Mutating an antibody Fv against a clostridial PTS IIB component

The target is the ascorbate-specific IIB component of a PTS system from Clostridia.

Target sequence: MKIATACGCGLGTCLLLKMTCERALKEMEITNFNVAHGDLGTMINADCDFFVITSDLEKYFDGSGKKYVSVQNVAGTDEMKEKLQTIIEELNL

Starting Fv, numbered sequentially along each chain: VH: EVQLVESGGGLVQPGGSLRLSCAASGFDFKFKSFHWVRQAPGKGLEWVAVVQPFDGRINYADSVKGRFTISADTSKNTAYLQMNSLRAEDTAVYYCSRATIGLKYAMDYWGQGTLVTVSS VL: DIQMTQSPSSLSASVGDRVTITCRASQDIGNDLAWYQQKPGKAPKLLIYSADTLQSGVPSRFSGSRSGTDFTLTISSLQPEDFATYYCQQDDYRPFTWTFGQGTKVEIK

The two are predicted to dock like this:
């Protein structure tokens, strides 16, 4: 499972988003994943199964055909788990 | 430490009811699937039912549809099997098991089982 | 409904033997197959998932493989603690159903 995380903020926020995603996956005991992080410009064309983004980036993904989930709190592990479960099931991953 | 503890088994007459419980600890209950699997004396394993606490998704084996109801209570970290209209062929040890959500995962932890005997 | 057919139903073997158990799915299930070991009076124990992935803590003498709809559990050198009943299980998240094979009893010769 390949995940690309993207945010519209500085490198610290993008790394935190990746770390929260990885923590959520670990706590869900999901073991077959790779999470890459970066800003929108770097990540928008990443080769991945889906994107995890901050909510301010939704407009760049809506209508694009790219699969994504968004979070309001980049450090919110419980929110992240809910979003991850939803898209993993939607995509049959 | 992951634990699943079944309870609620016993002796019941045909047509009777029992409610089994599976108390879970040591992991995030909401983001797993929970299964009931039964084994009649001297027989193999038979999958009975599944519940996914996150969204309430459920399914049953045809042999128990309409008679058994599976549920989960995330606030108590417990899955349940309500068994109604019990028959002699429902006599078995009932195991609770969990699985990680998604494809390519299996029932990695099991309880020790609870015996249900349906006899006149 | 997917049916899982195990063979043999039972076998006798000696410590040190190579043991092979086969499970056939009635239709294509990809790699969505697990193997379990069960000893009398005990709960089943997961050995292998995704057809060939060894569960953590399971000895490396256990291995799994797939050829089309045929799945194989191999014990490379049977140990005294390996005398048990083995089950394959189809783990089909779509359509949200699970099916066990009938089991294979491995007995001491």
């Amino acid at each position: 499972m390949k995940i690309a995380t993207a945010c519209g903020c500085g490198l610290g926020t993008c790394l935190l988003l990746k770390m929260t995603c990885e923590r959520a996956l670990k706590e869900m005991e999901i073991t077959n994943f790779n999470v890459a992080h970066g800003d929108l410009g770097t990540m928008i064309n990443a080769d991945c199964d889906f994107f995890v983004i901050t909510s301010d980036l939704e407009k760049y993904f809506d209508g694009s055909g790219k699969k994504y989930v968004s979070v309001q709190n980049v450090a919110g592990t419980d929110e992240m788990k809910e979003k991850l479960q939803t898209i993993i099931e939607e995509l049959n991953l | 430490e992951v634990q699943l503890v079944e309870s609620g088994g016993g002796l019941v007459q045909p047509g009777g009811s029992l409610r089994l419980s599976c108390a879970a600890s040591g992991f995030d209950f909401k983001f797993k699937s929970f299964h009931w699997v039964r084994q009649a004396p001297g027989k193999g394993l038979e999958w009975v039912a599944v519940v996914q606490p996150f969204d309430g998704r459920i399914n049953y084996a045809d042999s128990v549809k309409g008679r058994f109801t599976i549920s989960a209570d995330t606030s108590k970290n417990t899955a349940y099997l309500q068994m109604n209209s019990l028959r002699a062929e429902d006599t078995a040890v009932y195991y609770c098991s969990r699985a990680t959500i998604g494809l390519k995962y299996a029932m990695d932890y099991w309880g020790q089982g609870t015996l249900v005997t349906v006899s006149s | 409904d997917i049916q899982m057919t195990q063979s043999p139903s039972s076998l006798s073997a000696s410590v040190g033997d190579r043991v092979t158990i086969t499970c056939r799915a009635s239709q294509d299930i990809g790699n969505d197959l697990a193997w379990y070991q069960q000893k009398p009076g005990k709960a089943p124990k997961l050995l292998i998932y995704s057809a060939d992935t060894l569960q953590s803590g399971v000895p490396s003498r256990f291995s799994g493989s797939r050829s089309g709809t045929d799945f194989t559990l191999t014990i490379s050198s049977l140990q005294p603690e390996d005398f048990a009943t083995y089950y394959c299980q189809q783990d089909d998240y779509r359509p949200f159903t699970w099916t066990f094979g009938q089991g294979t009893k491995v007995e001491i010769k």

All structures here are predicted, and every binding outcome is computed from their interfaces rather than measured.

1. The first mutation is heavy F31Y in CDR-H1, where Phe31 rests against target Met28, Lys81, Glu82 and Gln85. Computed binding goes down sharply. The variant has no reliable predicted placement, so its contacts are unknown, but the added hydroxyl may be hard to accommodate. The starting design remains the template.

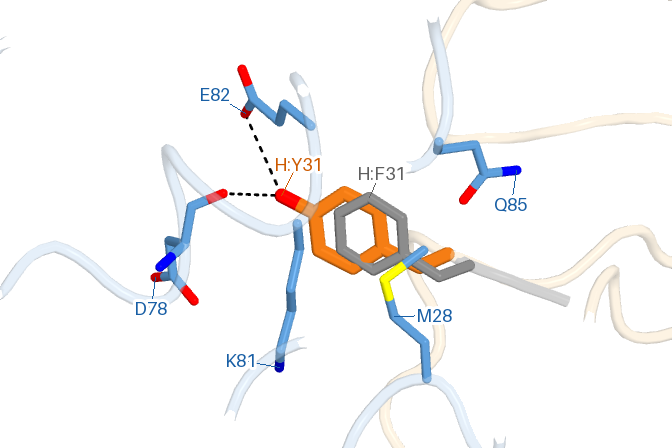
Heavy F31Y, with the old side chain gray, the new one orange, and target Met28, Asp78, Lys81, Glu82 and Gln85 blue. The close-ups each come from a single predicted structure, whose polar contacts are dashed; the text counts only contacts that most of the models share.

2. Heavy F31Q replaces the same ring, and its four-residue resting surface now faces a flexible amide. The variant is predicted to bind far worse and cannot be positioned with confidence. Glutamine probably cannot substitute for a broad nonpolar face against methionine and the aliphatic parts of the neighboring side chains.

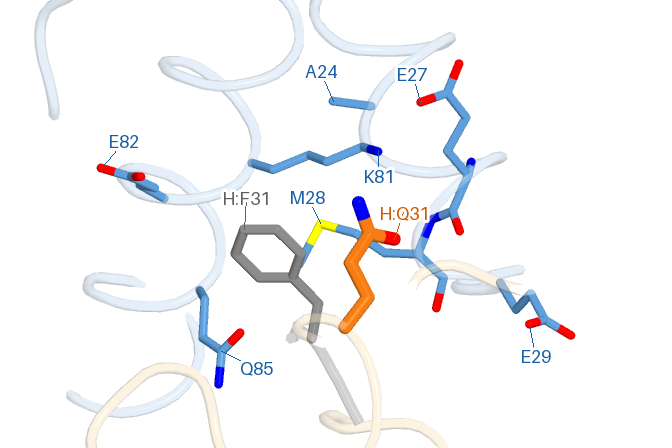
Heavy F31Q, laid onto the template's pose, with target residues including Met28, Lys81, Glu82 and Gln85.

3. In CDR-H3, heavy Y105E changes a tyrosine that hydrogen bonds to the backbone of target Thr31. The mutation is computed to be strongly unfavorable. No dependable pose emerges, though losing the ring and bringing a negative charge near target Glu29 are both plausible costs.

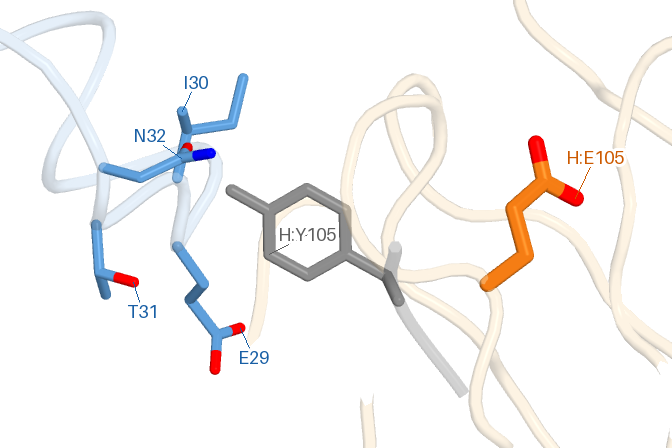
Heavy Y105E, overlaid on the template's pose, with target Glu29, Ile30, Thr31 and Asn32.

4. Heavy F54S puts serine in CDR-H2, where Phe54 lies against target Glu82 and Gln85. Computed binding goes up greatly, and this variant becomes the template. The pose shifts: heavy Ser54 and Asp55 hydrogen bond to target Gln85, heavy Arg57 forms a salt bridge with target Glu89, and heavy Thr100 bonds to the backbone of target Met28. Meanwhile, heavy Phe31 and Lys32 let go of target Met28, and heavy Gln52 of target Glu89. A small polar residue seems to let the loop settle into a better arrangement.

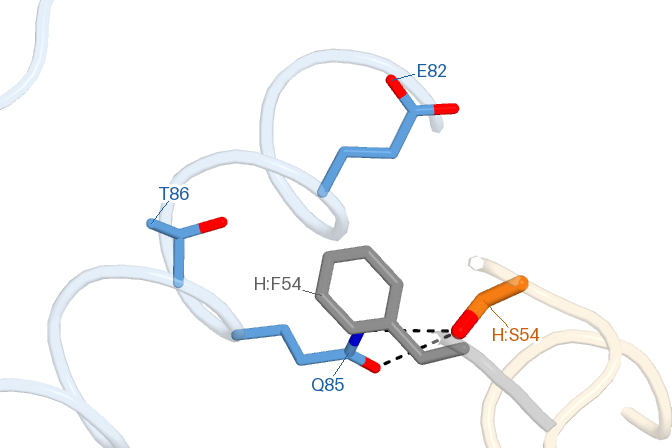
Heavy F54S with target Glu82, Gln85 and Thr86.

5. Heavy G102E adds a side chain in CDR-H3, where Gly102 only grazes target Glu29 and Ile30. In the prediction, it scores far below the template. The glutamate leans on target Ile30 and heavy Lys104 bonds to the backbone of target Leu93, while heavy Thr100 loses its bond to target Met28. Added bulk or negative charge may outweigh the new contacts.

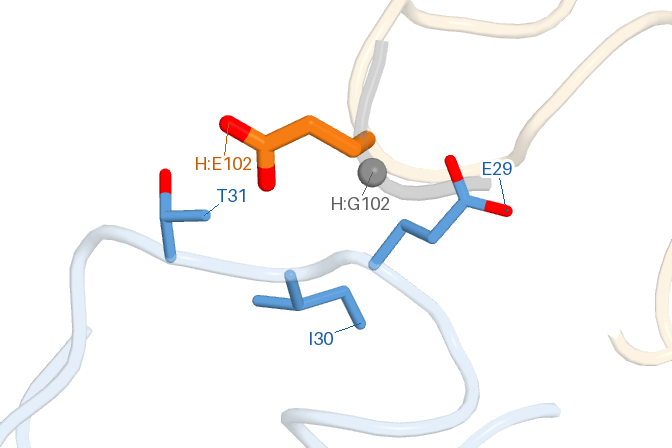
Heavy G102E beside target Glu29, Ile30 and Thr31.

6. This step combines heavy R98E and I101S. Heavy Arg98 forms a salt bridge with target Glu29, and heavy Ile101 nestles against target Ile30, Gln85 and Ile88. The pair is expected to hurt binding badly, and the resulting pose is uncertain. Charge reversal and lost hydrophobic contact could each be responsible, but their effects cannot be separated here.

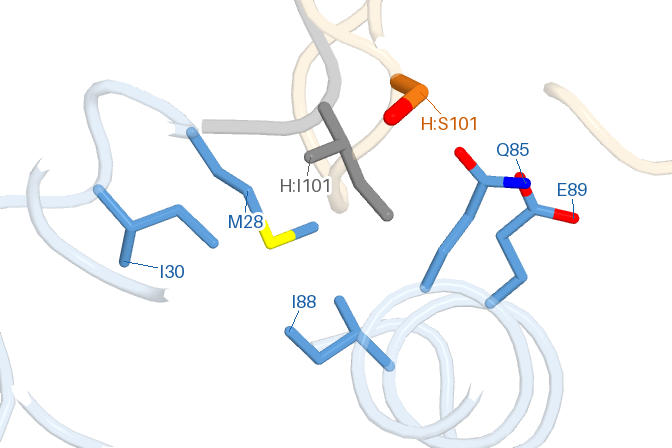
Heavy I101S, laid onto the template's pose, with target Met28, Ile30, Gln85, Ile88 and Glu89.

7. Heavy F31V tries a smaller, branched side chain in place of the ring, which in this template contacts target Asp78, Lys81 and Glu82. The variant is predicted to bind much worse. Valine touches target Met28 and Lys81. Heavy Gln52 regains its bond to target Glu89, but heavy Asp55 comes close to that like charge, and heavy Lys104 and light Tyr93 lose hydrogen bonds to target Asn92. Hydrophobicity alone appears insufficient without phenylalanine's shape.

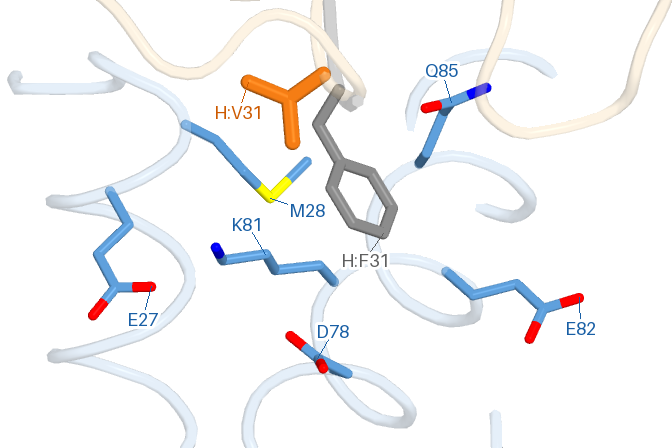
Heavy F31V among target residues including Met28, Asp78, Lys81 and Glu82.

8. Heavy F31Y and R57N together alter the ring against target Asp78, Lys81 and Glu82 and the arginine paired with target Glu89. Computed binding goes down steeply, with no trustworthy pose to inspect. Asparagine cannot form a salt bridge, but F31Y was already costly alone in the starting design, so either mutation could be responsible.

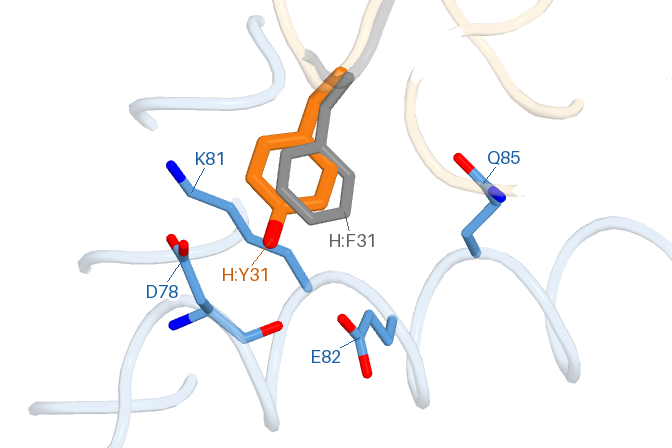
Heavy F31Y, overlaid on the template's pose, with target Asp78, Lys81, Glu82 and Gln85.

9. Heavy R57H changes only the CDR-H2 arginine that bridges to target Glu89. This is computed to be highly unfavorable, and the variant's placement is unresolved. Histidine is shorter and mostly uncharged at neutral pH, which suggests that the position needs arginine's reach and positive charge.

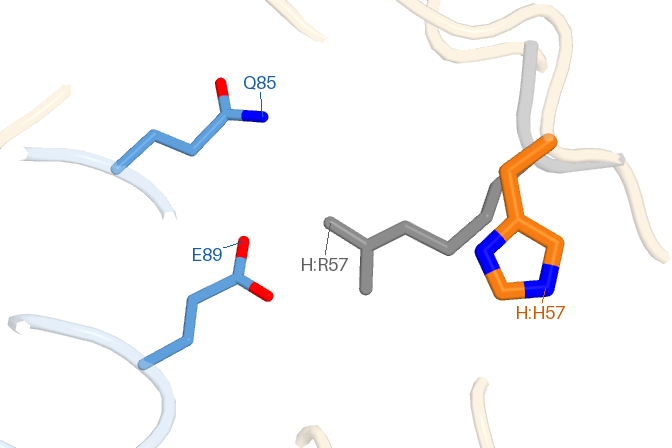
Heavy R57H, laid onto the template's pose, with target Gln85 and Glu89.

10. Heavy I101N exchanges the isoleucine against target Ile30, Gln85 and Ile88 for a polar residue of similar size. It scores far below the template in predicted binding. Asparagine merely brushes that patch. Heavy Asp55 loses its bond to target Gln85 and nears target Glu89, and the hydrogen bonds of light Tyr93 rearrange. The two target isoleucines probably need a nonpolar partner.

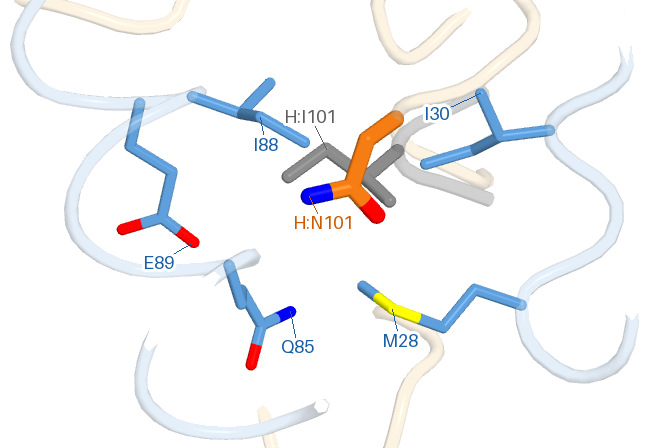
Heavy I101N with target Met28, Ile30, Gln85, Ile88 and Glu89.

11. Heavy S54I replaces the serine that hydrogen bonds to target Gln85. The mutation is expected to hurt considerably, and no convincing pose is found. Isoleucine, like the original phenylalanine, is bulkier than serine and lacks a hydroxyl, so size, polarity or both may matter here.

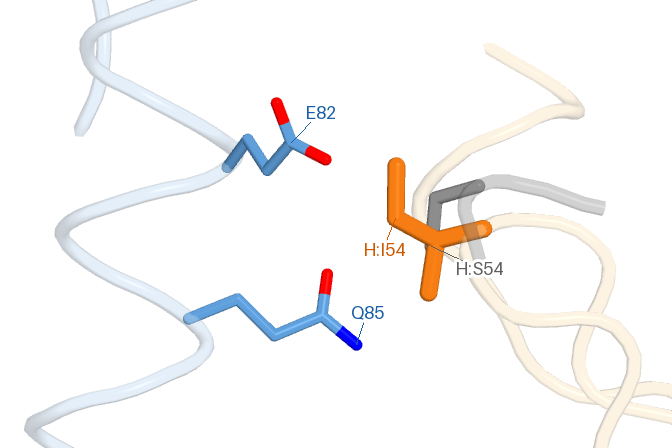
Heavy S54I beside target Glu82 and Gln85.

12. Heavy T100H places an imidazole ring in CDR-H3, where threonine hydrogen bonds to the backbone of target Met28. The variant is predicted to bind better and becomes the template, with heavy F54S retained. Histidine keeps the bond and also lies against target Glu29, while heavy Ile101 gains contact with target Glu89. The benefit may come from filling more space while remaining polar.

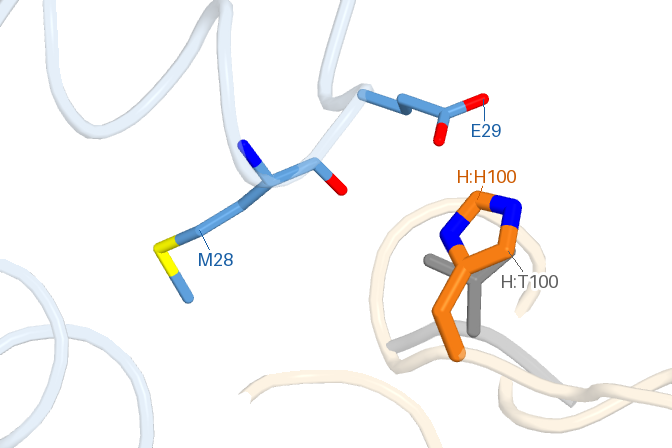
Heavy T100H with target Met28 and Glu29.

13. Heavy F31Y is applied to the new template, in which Phe31 touches target Lys81 and Glu82. Computed binding goes down by a wide margin. Tyrosine keeps both contacts and adds target Gln85, while heavy Lys104 loses a hydrogen bond to target Asn92. These modest changes do not readily explain so large a drop, although it again suggests that the hydroxyl fits poorly.

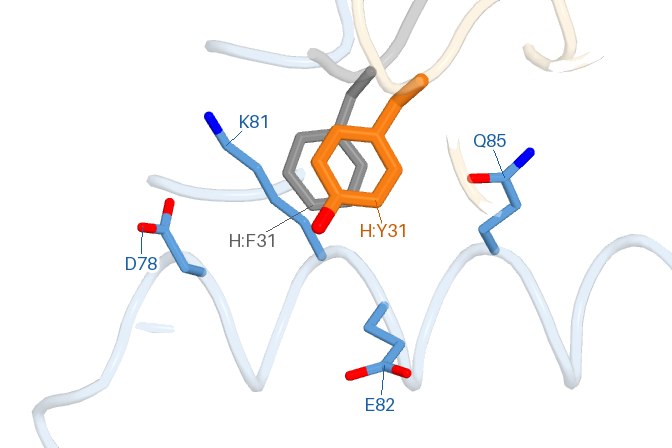
Heavy F31Y near target Asp78, Lys81, Glu82 and Gln85.

14. Heavy G102E is now made alongside heavy His100, with the glycine lightly touching target Met28, Glu29 and Ile30. It is computed to be unfavorable. Glutamate contacts target Ile30 and hydrogen bonds to the side chain of target Thr31 and the backbones of target Thr31 and Asn32, but heavy His100 loses its bond to target Met28. The new bonds may not repay the cost of stiffening the loop or placing an acid near target Glu29.

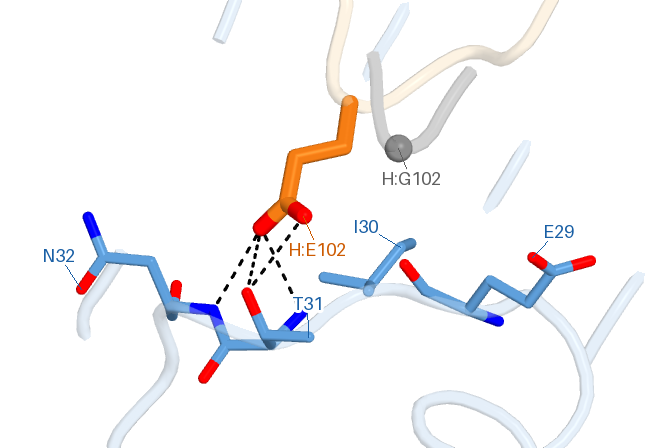
Heavy G102E with target Glu29, Ile30, Thr31 and Asn32.

15. This step makes light D91T and Y93F in CDR-L3. Light Asp91 has no consistent target contact, while light Tyr93 rests on target Glu89 and hydrogen bonds to its backbone and to target Asn92. Computed binding goes up, and both mutations join the template. Light Phe93 still rests on target Glu89, and light Thr91 makes no lasting contact. Heavy Gln52 gains a bond to target Gln85, whereas heavy His100 loses its contacts with target Met28 and Glu29, and heavy Tyr105 its packing against target Glu89. The contacts do not clearly explain the gain. Removing a negative charge may suit this acidic site, but neither mutation can be credited alone.

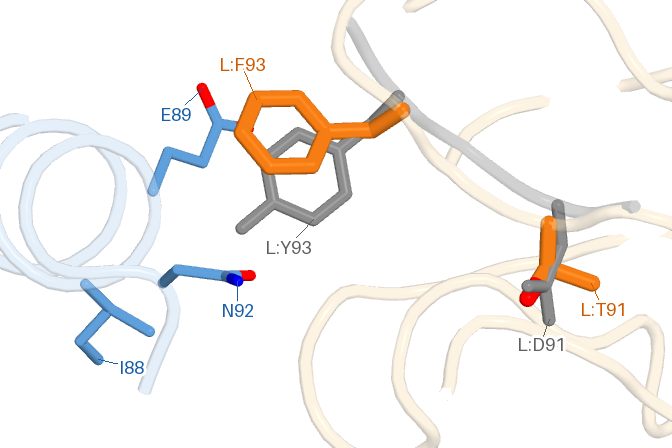
Light Y93F and D91T with target Ile88, Glu89 and Asn92.

16. Heavy F31Y and G102E come together, changing the ring on target Lys81 and Glu82 and the glycine that skims target Met28, Glu29 and Ile30. The variant is predicted to bind worse. Tyrosine contacts target Met28, Lys81 and Gln85, while glutamate lies against target Ile30 and Thr31 and bonds to target Thr31 and Asn32. Heavy Asp28 moves to target Glu29, giving up its salt bridge with target Lys81, and heavy Lys30 loses its bridge with target Asp78. Those losses may contribute, though each mutation's share is unknown.

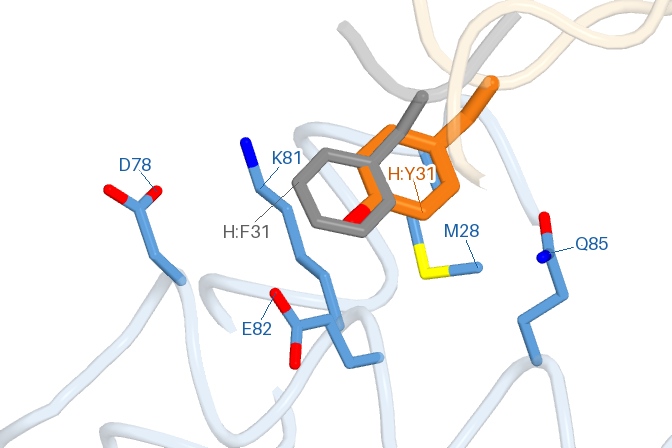
Heavy F31Y with target Met28, Asp78, Lys81, Glu82 and Gln85.

17. Light W98Y swaps one aromatic residue for another at a CDR-L3 position with no persistent target contact. Computed binding is essentially unchanged, and the template is kept. Tyrosine does not engage the target either, which probably explains why the exchange matters little.

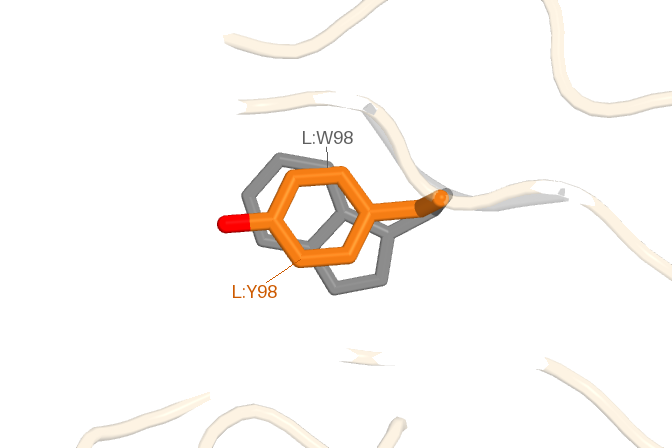
Light W98Y, with no target residue close enough to be drawn.

The best design carries heavy F54S and T100H with light D91T and Y93F, and is predicted to bind far better than the starting Fv, with a confidently modelled interface.

Final sequence: VH: EVQLVESGGGLVQPGGSLRLSCAASGFDFKFKSFHWVRQAPGKGLEWVAVVQPSDGRINYADSVKGRFTISADTSKNTAYLQMNSLRAEDTAVYYCSRAHIGLKYAMDYWGQGTLVTVSS VL: DIQMTQSPSSLSASVGDRVTITCRASQDIGNDLAWYQQKPGKAPKLLIYSADTLQSGVPSRFSGSRSGTDFTLTISSLQPEDFATYYCQQTDFRPFTWTFGQGTKVEIK

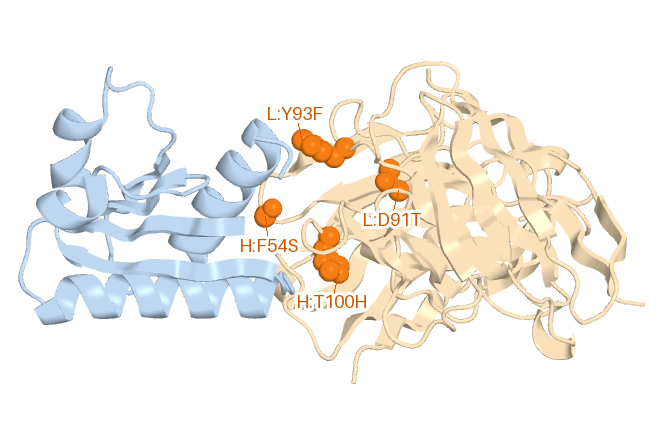
The final complex, with the target pale blue, the binder pale orange and the side chains that differ from the start as orange spheres.

The predictions favor a binder that meets this acidic, largely helical site with positive charges around a few well-fitted nonpolar side chains. Heavy Lys30 pairs with target Asp78, heavy Lys32 and Arg98 with target Glu29, and heavy Arg57 with target Glu89, while heavy Asp28 complements target Lys81. Of these, only heavy Arg57 was mutated on its own. The preferred nonpolar residues are phenylalanine at heavy 31, against target Lys81 and Glu82, and isoleucine at heavy 101, against target Ile30 and Ile88.

The models also favor a small polar residue at heavy 54, which joins heavy Gln52 and Asp55 in bonding to target Gln85, along with histidine at heavy 100, glycine at heavy 102, and light Thr91 and Phe93 as a pair. Heavy Lys104 and Tyr105 add hydrogen bonds to target Asn92 and Glu89, respectively. The predictions argue against glutamate at heavy 102 or 105, bulky hydrophobic residues at heavy 54, a polar residue at heavy 101, and tyrosine, glutamine or valine at heavy 31, even where the mutation adds contacts.